This is a computational study of an antibody Fv, with heavy-chain residues marked H:, light-chain residues marked L:, and each chain numbered sequentially as shown.

Target, Cupin 2 conserved barrel domain-containing protein, from Alphaproteobacteria: MDRQTFEAELKRDGYEVATNTTPGVKVNPEHSHPFDVRAMVVQGAITITSGSETVTYKQGDTWDLARGCLHSESYGPEGAVVLFGRKM

Starting antibody, heavy then light variable domain: VH: EVKLVESGGGLVQPGGSLRLACATSGFTFSDYDMSWVRQPPGKALEWLGFIRNEKYGSTTEYSASVKGRFTISRDNSQSSLYLQMNTLRAEDSATYYCARTLPGGRGVFEYWGQGTLVTVSA VL: DIVMTQSPSSLAVSAGEKVTMNCKSSQSVQLGAYGINYLAWYQQKPGQSPKLLIYWASRRESGVPDRFTGSGSGTDFALTISSVQAEDLAVYYCKQSVGRYTFGGGTKLEIK

In silico complex, binder last:
Amino acid sequence: MDRQTFEAELKRDGYEVATNTTPGVKVNPEHSHPFDVRAMVVQGAITITSGSETVTYKQGDTWDLARGCLHSESYGPEGAVVLFGRKM
Amino acid sequence: EVKLVESGGGLVQPGGSLRLACATSGFTFSDYDMSWVRQPPGKALEWLGFIRNEKYGSTTEYSASVKGRFTISRDNSQSSLYLQMNTLRAEDSATYYCARTLPGGRGVFEYWGQGTLVTVSA
Amino acid sequence: DIVMTQSPSSLAVSAGEKVTMNCKSSQSVQLGAYGINYLAWYQQKPGQSPKLLIYWASRRESGVPDRFTGSGSGTDFALTISSVQAEDLAVYYCKQSVGRYTFGGGTKLEIK
């Protein structure tokens, strides 16, 4: 999915839209948030672990995380630019 | 109306033990993460630990200052939170608060009790 | 543990004045991919329990007046009161919740 279409869908569906840039290798330990998230990799890759599932998302891939869902993220040397929406 | 009420504070000798309780009402207690926070007289707030909700196995984490001496537990059938304090020291003298965490908000304490005073004195 | 440093330790202002107090963390309090700064502000009036004002650095808790504004990201945060009122006499604490939770030392606000 291209960035412009995804961003338009987020706004249409009432998400607060922003971007996050992680420039290189990083590990975010397990955490949660009290809002629903929809996200897309614009550049690079991100690996997300939730429960027993581990998935690596690359450019153009999207995912959803429900509020309260415990997860962790990791990034390789390329890092990632992630476009995301938050909805309370 | 959400209510949190601490009890069990008092005067205790160094090396002694004390058990605090936090009675809750006005919400489904088992759905919430809970924390203990203390405040020595005239000093800053200090987080002591939390206990996760029932869905996440009621697991606990502690500050370095109390780990190994303090134990947090909960009784979901009585909607009550507990703090067992062992090997008490003078520096443990404080007002002790329980706090309810905003659902899905890591460490956001949206409701607090009135506090119960613990004095550790020789 | 992450050290939270608040400044100033105290200040006194006249009612109606604007106040800004600062909170610095020894490490980033931003966690996850979605722009969350796990930084909260609490107000403690004399003789009272703490009350939540701001969470995630800038989101106002329900019932908190518009004059309270949280700002900042990463390691540098501020709480601003746009027009201080007599009832704002309190100690204000910042707290991070990325690691083991830690509070700052507090900023005491007095009204002249």

Every effect below comes from comparing how a structure prediction model scores the interfaces, so structures and outcomes alike are computed, not measured, and whether any design really binds is unknown.

## Round 1: H:Gly105 to Ala

The first change, H:Gly105 to Ala, adds a single methyl group in CDR-H3, the heavy chain's third binding loop. Predicted affinity decreases, and the starting antibody remains the template. Neither version gives a binding pose that can be trusted, so there are no contacts to compare and the drop goes unexplained. All that can be said is that even this small addition is not favored here.

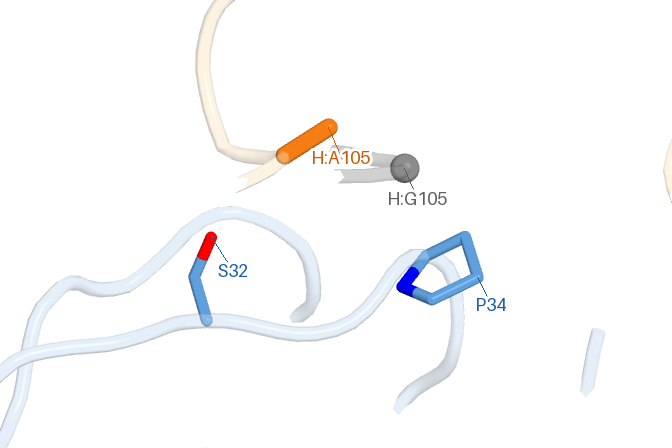
Close-up of H:Gly105 to Ala, with the old side chain in gray, the new one in orange and target residues Ser32 and Pro34 in blue. These views use one predicted model apiece and draw its polar contacts as dashes; the discussion ignores those that don't recur across predictions.

## Round 2: L:Gly32 to Arg

L:Gly32 lies in CDR-L1, the light chain's long first loop. Changing it to Arg replaces a residue that has no side chain with a long, positively charged one. Predicted binding is weaker, and the change is dropped. Again the model settles on no reliable pose before or after, so the contacts cannot say whether size, charge or something else is responsible.

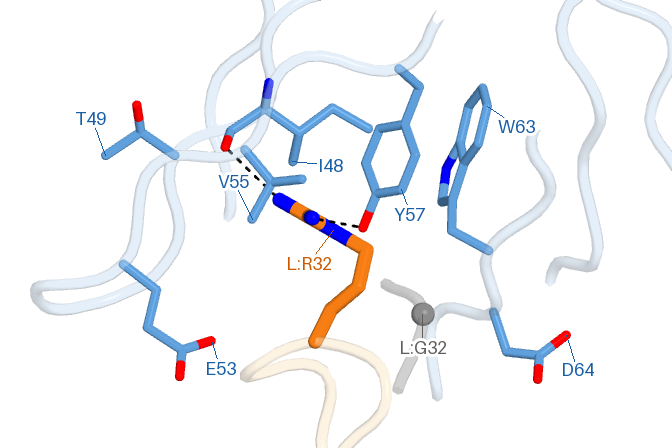
Close-up of L:Gly32 to Arg, with the old binder laid onto the new pose and target residues including Thr49, Glu53, Trp63 and Asp64.

## Round 3: H:Gly104 to Leu and L:Gly35 to Ile

Two glycines become hydrophobic residues together: H:Gly104 to Leu in CDR-H3 and L:Gly35 to Ile in CDR-L1. The modelled interface improves, and the pair becomes the new template. Where the earlier antibody had no dependable placement, contacts can now be read. H:Leu104 packs against the target's Gly68, while L:Ile35 packs on Asn20 and Phe84 and its backbone hydrogen-bonds to Arg86. The likely reason is that both changes supply nonpolar surface where glycine offered almost none. Since they arrive together, neither can be given the credit alone.

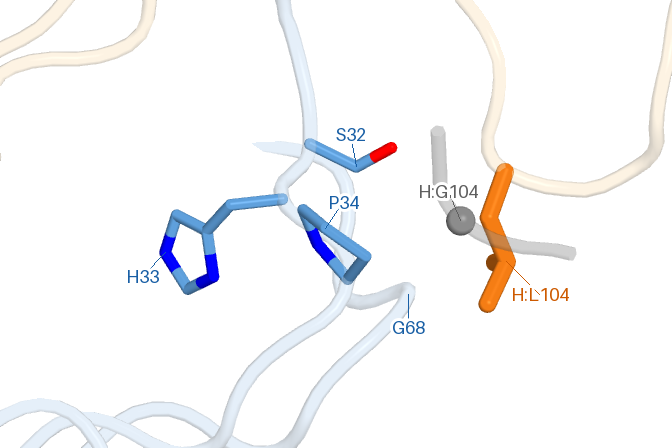
Close-up of H:Gly104 to Leu beside target residues Ser32, His33, Pro34 and Gly68.

## Round 4: L:Leu31 to His and L:Tyr34 to Met

Both changes fall in CDR-L1: L:Leu31 to His and L:Tyr34 to Met. Predicted affinity decreases sharply, and the template stands. In it, L:Leu31 packs on the target's Asn28, Pro29 and His31. L:Tyr34 is more deeply engaged: it packs on His33, Phe35, Val37, Leu65 and Phe84, hydrogen-bonds to Trp63, and uses its backbone to hydrogen-bond to Arg86. With both residues replaced, the predicted pose is no longer reliable. Met is nonpolar but has neither the aromatic ring nor the hydroxyl of Tyr, which may contribute; the pairing hides how much each change costs.

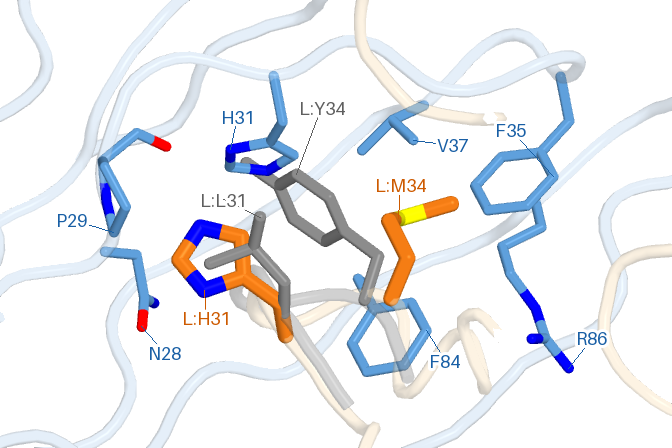
Close-up of L:Tyr34 to Met and L:Leu31 to His, with the variant laid onto the earlier pose and target residues including Asn28, His31, Phe35, Val37 and Phe84.

## Round 5: H:Arg106 to Asn and L:Ala33 to Gly

Here H:Arg106 to Asn shortens a CDR-H3 side chain and removes its charge, while L:Ala33 to Gly strips a methyl group from CDR-L1. Predicted binding is weaker, so neither change is kept. In the template H:Arg106 makes only slight contact with the target's Glu30 and His31, and the backbone of L:Ala33 hydrogen-bonds to Asn20. The double variant has no trustworthy pose. One possibility is that glycine's greater flexibility makes that backbone bond harder to hold, but the two effects cannot be separated.

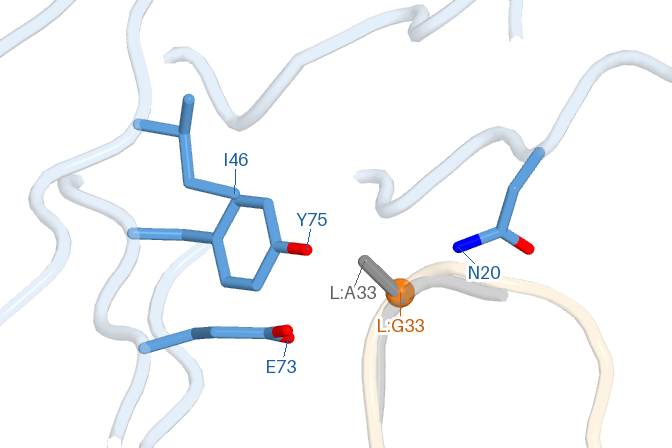
Close-up of L:Ala33 to Gly beside target residues Asn20, Ile46, Glu73 and Tyr75.

## Round 6: L:Ile36 to Phe and L:Gly99 to His

L:Ile36 to Phe puts an aromatic ring in CDR-L1, and L:Gly99 to His adds a ring in CDR-L3. The modelled interface improves, and both changes enter the template. L:Ile36 packs on the target's Phe35 alone; L:Phe36 keeps that contact and adds Pro34 and Met88. At position 99, neither Gly nor His holds a lasting contact with the target. The larger, flat ring of Phe probably covers more of this nonpolar patch, although the test does not isolate it from the His.

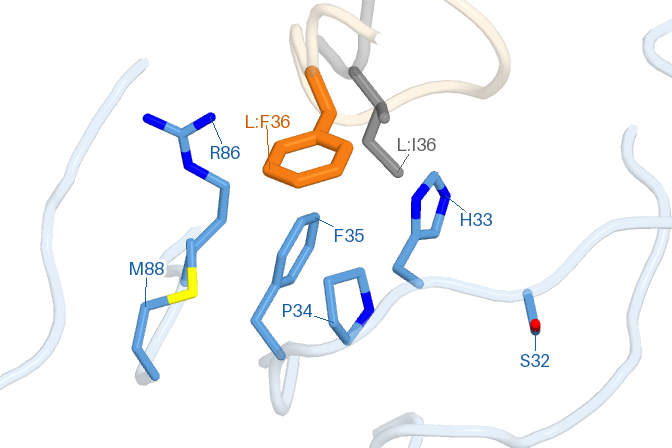
Close-up of L:Ile36 to Phe beside target residues including Pro34, Phe35 and Met88.

## Round 7: L:Gly32 to His and L:Tyr34 to Leu

CDR-L1 changes twice again, with L:Gly32 to His and L:Tyr34 to Leu. Predicted affinity falls by a large margin, and the template is unchanged. L:Gly32 only grazes the target's Asn28, His31, His33 and Glu73, whereas L:Tyr34 retains its broad packing, its hydrogen bond to Trp63 and its backbone bond to Arg86. In the variant no pose is reliable. Leu can offer nonpolar packing but no hydroxyl to hydrogen-bond with, a plausible part of the loss; the added bulk at position 32 may be another.

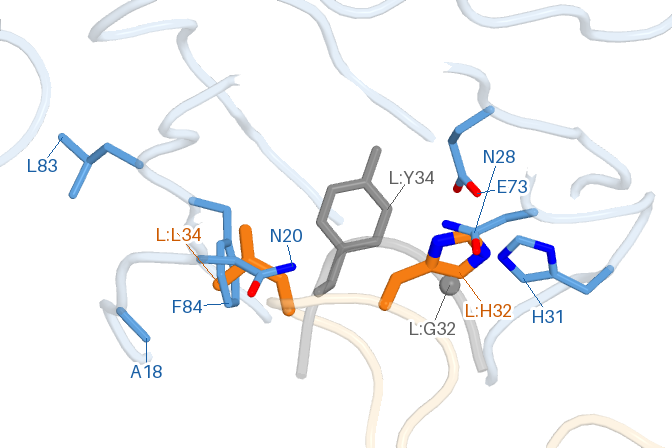
Close-up of L:Tyr34 to Leu and L:Gly32 to His, with the variant laid onto the earlier pose and target residues including Asn20, Asn28, His31, Glu73 and Phe84.

## Round 8: H:Asn53 to Lys and L:Ile35 to Gly

H:Asn53 to Lys brings a positive charge into CDR-H2, and L:Ile35 to Gly returns that CDR-L1 position to its original residue. Predicted binding is much weaker, and the template is retained. H:Asn53 has no stable contact with the target, but L:Ile35 packs on Asn20 and Phe84 and hydrogen-bonds through its backbone to Arg86. The model loses confidence in the pose once both change. Removing the Ile side chain, and its nonpolar packing, is the likelier cause, though the Lys cannot be cleared.

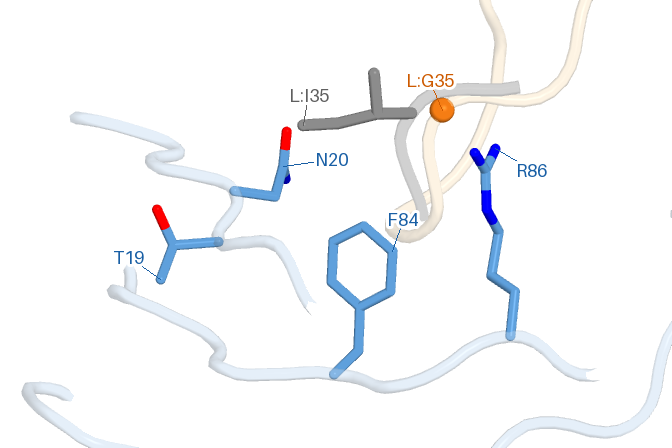
Close-up of L:Ile35 to Gly beside target residues Thr19, Asn20, Phe84 and Arg86.

## Round 9: L:Leu31 to Val and L:Tyr34 to Phe

These are the gentlest replacements so far at two familiar positions: L:Leu31 to Val and L:Tyr34 to Phe. Even so, the modelled interface deteriorates, and the template stays. This time the pose survives. L:Val31 still packs on the target's His31. L:Phe34 keeps Phe35, Val37, Leu65, Phe84 and the backbone bond to Arg86, but loses its packing on His33 and exchanges the hydrogen bond to Trp63 for packing. L:Arg59 also gains packing on Met88. The lost hydroxyl of Tyr is a reasonable suspect, with the shorter Val a possible contributor.

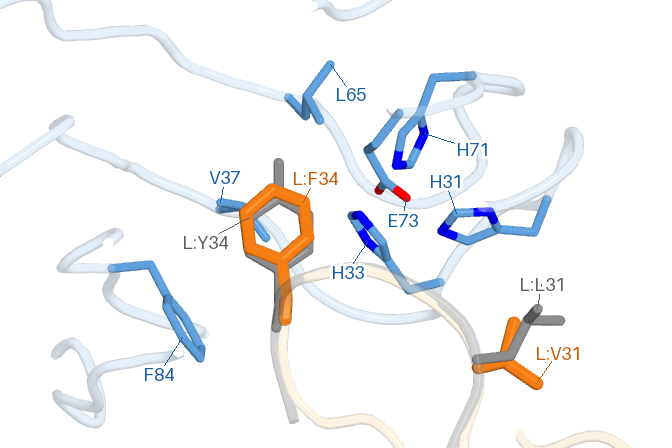
Close-up of L:Tyr34 to Phe and L:Leu31 to Val beside target residues including His31, His33, Val37, Leu65 and Phe84.

## Round 10: L:Leu31 to Thr

Now L:Leu31 to Thr is tested by itself. The result is a large drop in predicted affinity, and Leu remains in the template. L:Leu31 packs on the target's His31; L:Thr31 loses that packing and has only faint contact with Asn28 and His33. Thr is smaller and more polar, so it probably makes a poorer nonpolar partner for this part of the surface. Because nothing else changes, the loss belongs to this substitution.

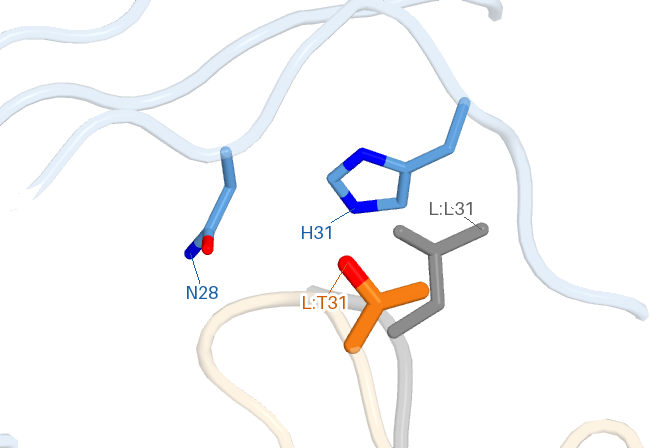
Close-up of L:Leu31 to Thr beside target residues Asn28 and His31.

## Round 11: L:Tyr34 to Trp and L:Tyr38 to Asn

Two CDR-L1 tyrosines are replaced: L:Tyr34 to Trp, which is larger, and L:Tyr38 to Asn, which is smaller and not aromatic. Predicted binding weakens greatly, and both tyrosines stay. L:Tyr34 has the packing and hydrogen bonds already described. The side chain of L:Tyr38 hydrogen-bonds to the backbone of the target's Ser32 and also to His33. None of this can be read with confidence in the variant. Trp may be too bulky for the space Tyr fills, but the simultaneous loss of L:Tyr38 leaves that unproven.

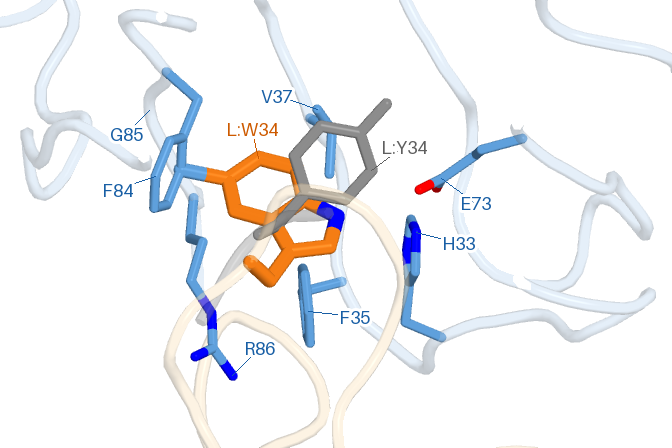
Close-up of L:Tyr34 to Trp beside target residues including His33, Phe35, Val37, Phe84 and Arg86.

## Round 12: L:Tyr34 to Arg

L:Tyr34 to Arg is made alone, trading an aromatic ring for a flexible positive charge. The modelled interface deteriorates severely, and the template keeps Tyr. The target residues that L:Tyr34 packs on include Phe35, Val37, Leu65 and Phe84, all nonpolar, and with Arg the predicted placement becomes unreliable. A charged side chain is likely a poor match for such surroundings. This single change shows directly that position 34 matters to the prediction.

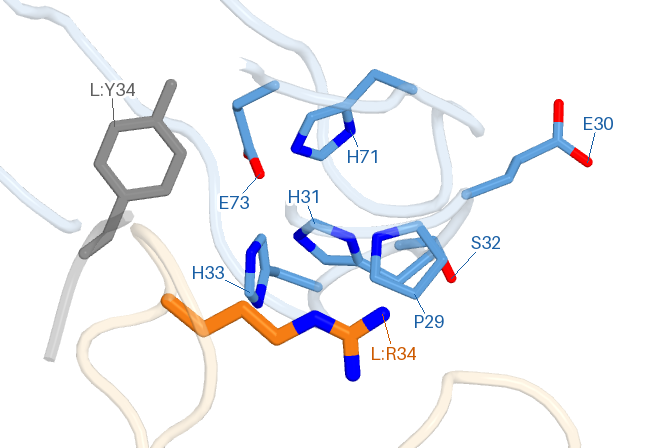
Close-up of L:Tyr34 to Arg, with the variant laid onto the earlier pose and target residues including Glu30, His31, His33 and Glu73.

## Round 13: L:Phe36 to Met

L:Phe36 to Met swaps a ring for a flexible nonpolar chain. Predicted affinity decreases, so Phe is kept. L:Met36 still packs on the target's Pro34 and Phe35 but no longer on Met88. Elsewhere, L:Ala33 loses its packing on Glu73, while L:Leu31 gains Asn28 and Pro29 and the side chain of H:Arg106 gains a hydrogen bond to the backbone of Glu30. Those gains do not rescue the prediction; the narrower reach of Met across the nonpolar patch may be what counts.

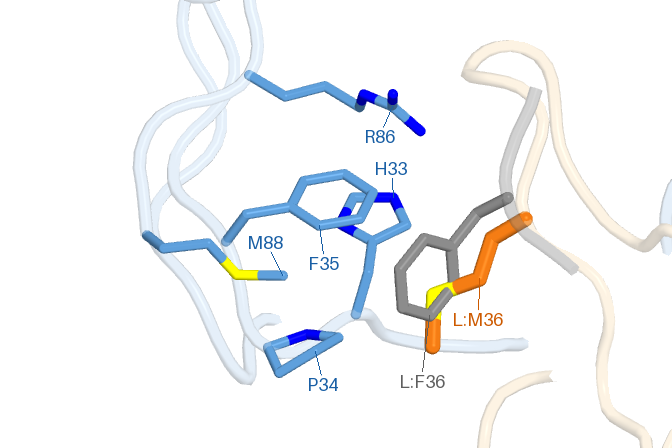
Close-up of L:Phe36 to Met beside target residues including Pro34, Phe35 and Met88.

## Round 14: L:Leu31 to Ile and L:Gly32 to Thr

Neighboring CDR-L1 residues change together, L:Leu31 to Ile and L:Gly32 to Thr. Predicted binding is far weaker, and neither is adopted. The template's L:Leu31 packs on the target's His31, and L:Gly32 lightly touches Asn28, His31, His33 and Glu73; the variant yields no dependable pose. Ile is as large and nonpolar as Leu, so lost hydrophobicity is an unlikely explanation. The side chain added at position 32 may be the greater burden, but the pair does not settle it.

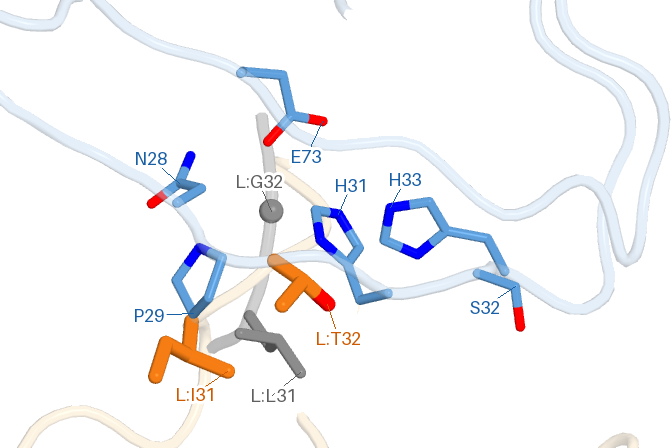
Close-up of L:Gly32 to Thr and L:Leu31 to Ile, with the variant laid onto the earlier pose and target residues including Asn28, His31, His33 and Glu73.

## Round 15: L:Arg59 to Phe

L:Arg59 to Phe, in CDR-L2, replaces a positive charge with an aromatic ring. The modelled interface improves, and the change joins the template. L:Arg59 has only marginal contact with the target's Met88, whereas L:Phe59 packs firmly on it. A nonpolar ring is probably the better partner for a nonpolar Met side chain, and as a single change it earns the credit.

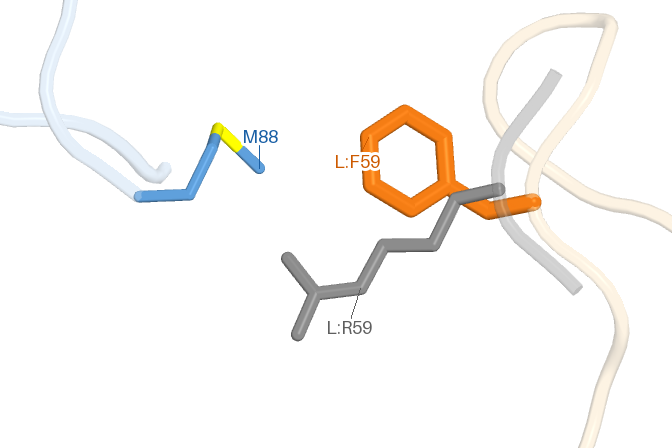
Close-up of L:Arg59 to Phe beside target residue Met88.

## What this target wants from a binder

The last template is the best design overall, with a confident predicted interface and a large predicted gain over the starting antibody.

Final antibody, heavy then light variable domain: VH: EVKLVESGGGLVQPGGSLRLACATSGFTFSDYDMSWVRQPPGKALEWLGFIRNEKYGSTTEYSASVKGRFTISRDNSQSSLYLQMNTLRAEDSATYYCARTLPLGRGVFEYWGQGTLVTVSA VL: DIVMTQSPSSLAVSAGEKVTMNCKSSQSVQLGAYIFNYLAWYQQKPGQSPKLLIYWASFRESGVPDRFTGSGSGTDFALTISSVQAEDLAVYYCKQSVHRYTFGGGTKLEIK

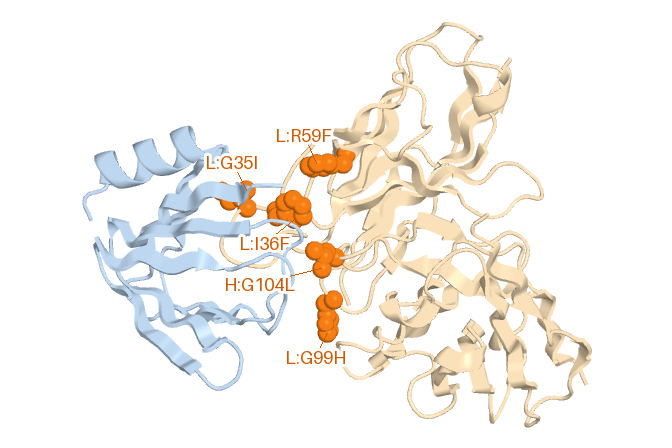
The whole final complex, with the target in pale blue, the binder in pale orange and the side chains that differ from the start as orange spheres.

The predictions favor a light-chain-led interface centered on CDR-L1. Position L:34 wants Tyr, which combines nonpolar packing with a hydrogen bond to Trp63. Arg alone is very damaging there; Phe, Leu, Met and Trp also fare worse, though always alongside another change. L:31 favors Leu: Thr alone is costly, and His, Val and Ile fail in pairs. L:32 is best left as Gly, since every larger residue tried accompanies a loss.

Nonpolar side chains suit L:35, L:36 and L:59. Ile at L:35 packs on Asn20 and Phe84, but its gain and its reversal both come in pairs. Phe at L:36 is better supported, because Met alone is worse. Phe at L:59 improves on Arg by packing on Met88. L:Tyr38, with its hydrogen bonds to Ser32 and His33, and L:Ala33, with its backbone bond to Asn20, look worth keeping, though each was tested only with a partner.

The heavy chain plays a supporting part: H:Leu104 packs on Pro34 and Arg67, and H:Tyr56 on Leu70. H:Gly105 is better left alone. Above all, the predictions advise against putting charge or lost packing into the nonpolar contacts of CDR-L1, and against adding bulk at L:Gly32.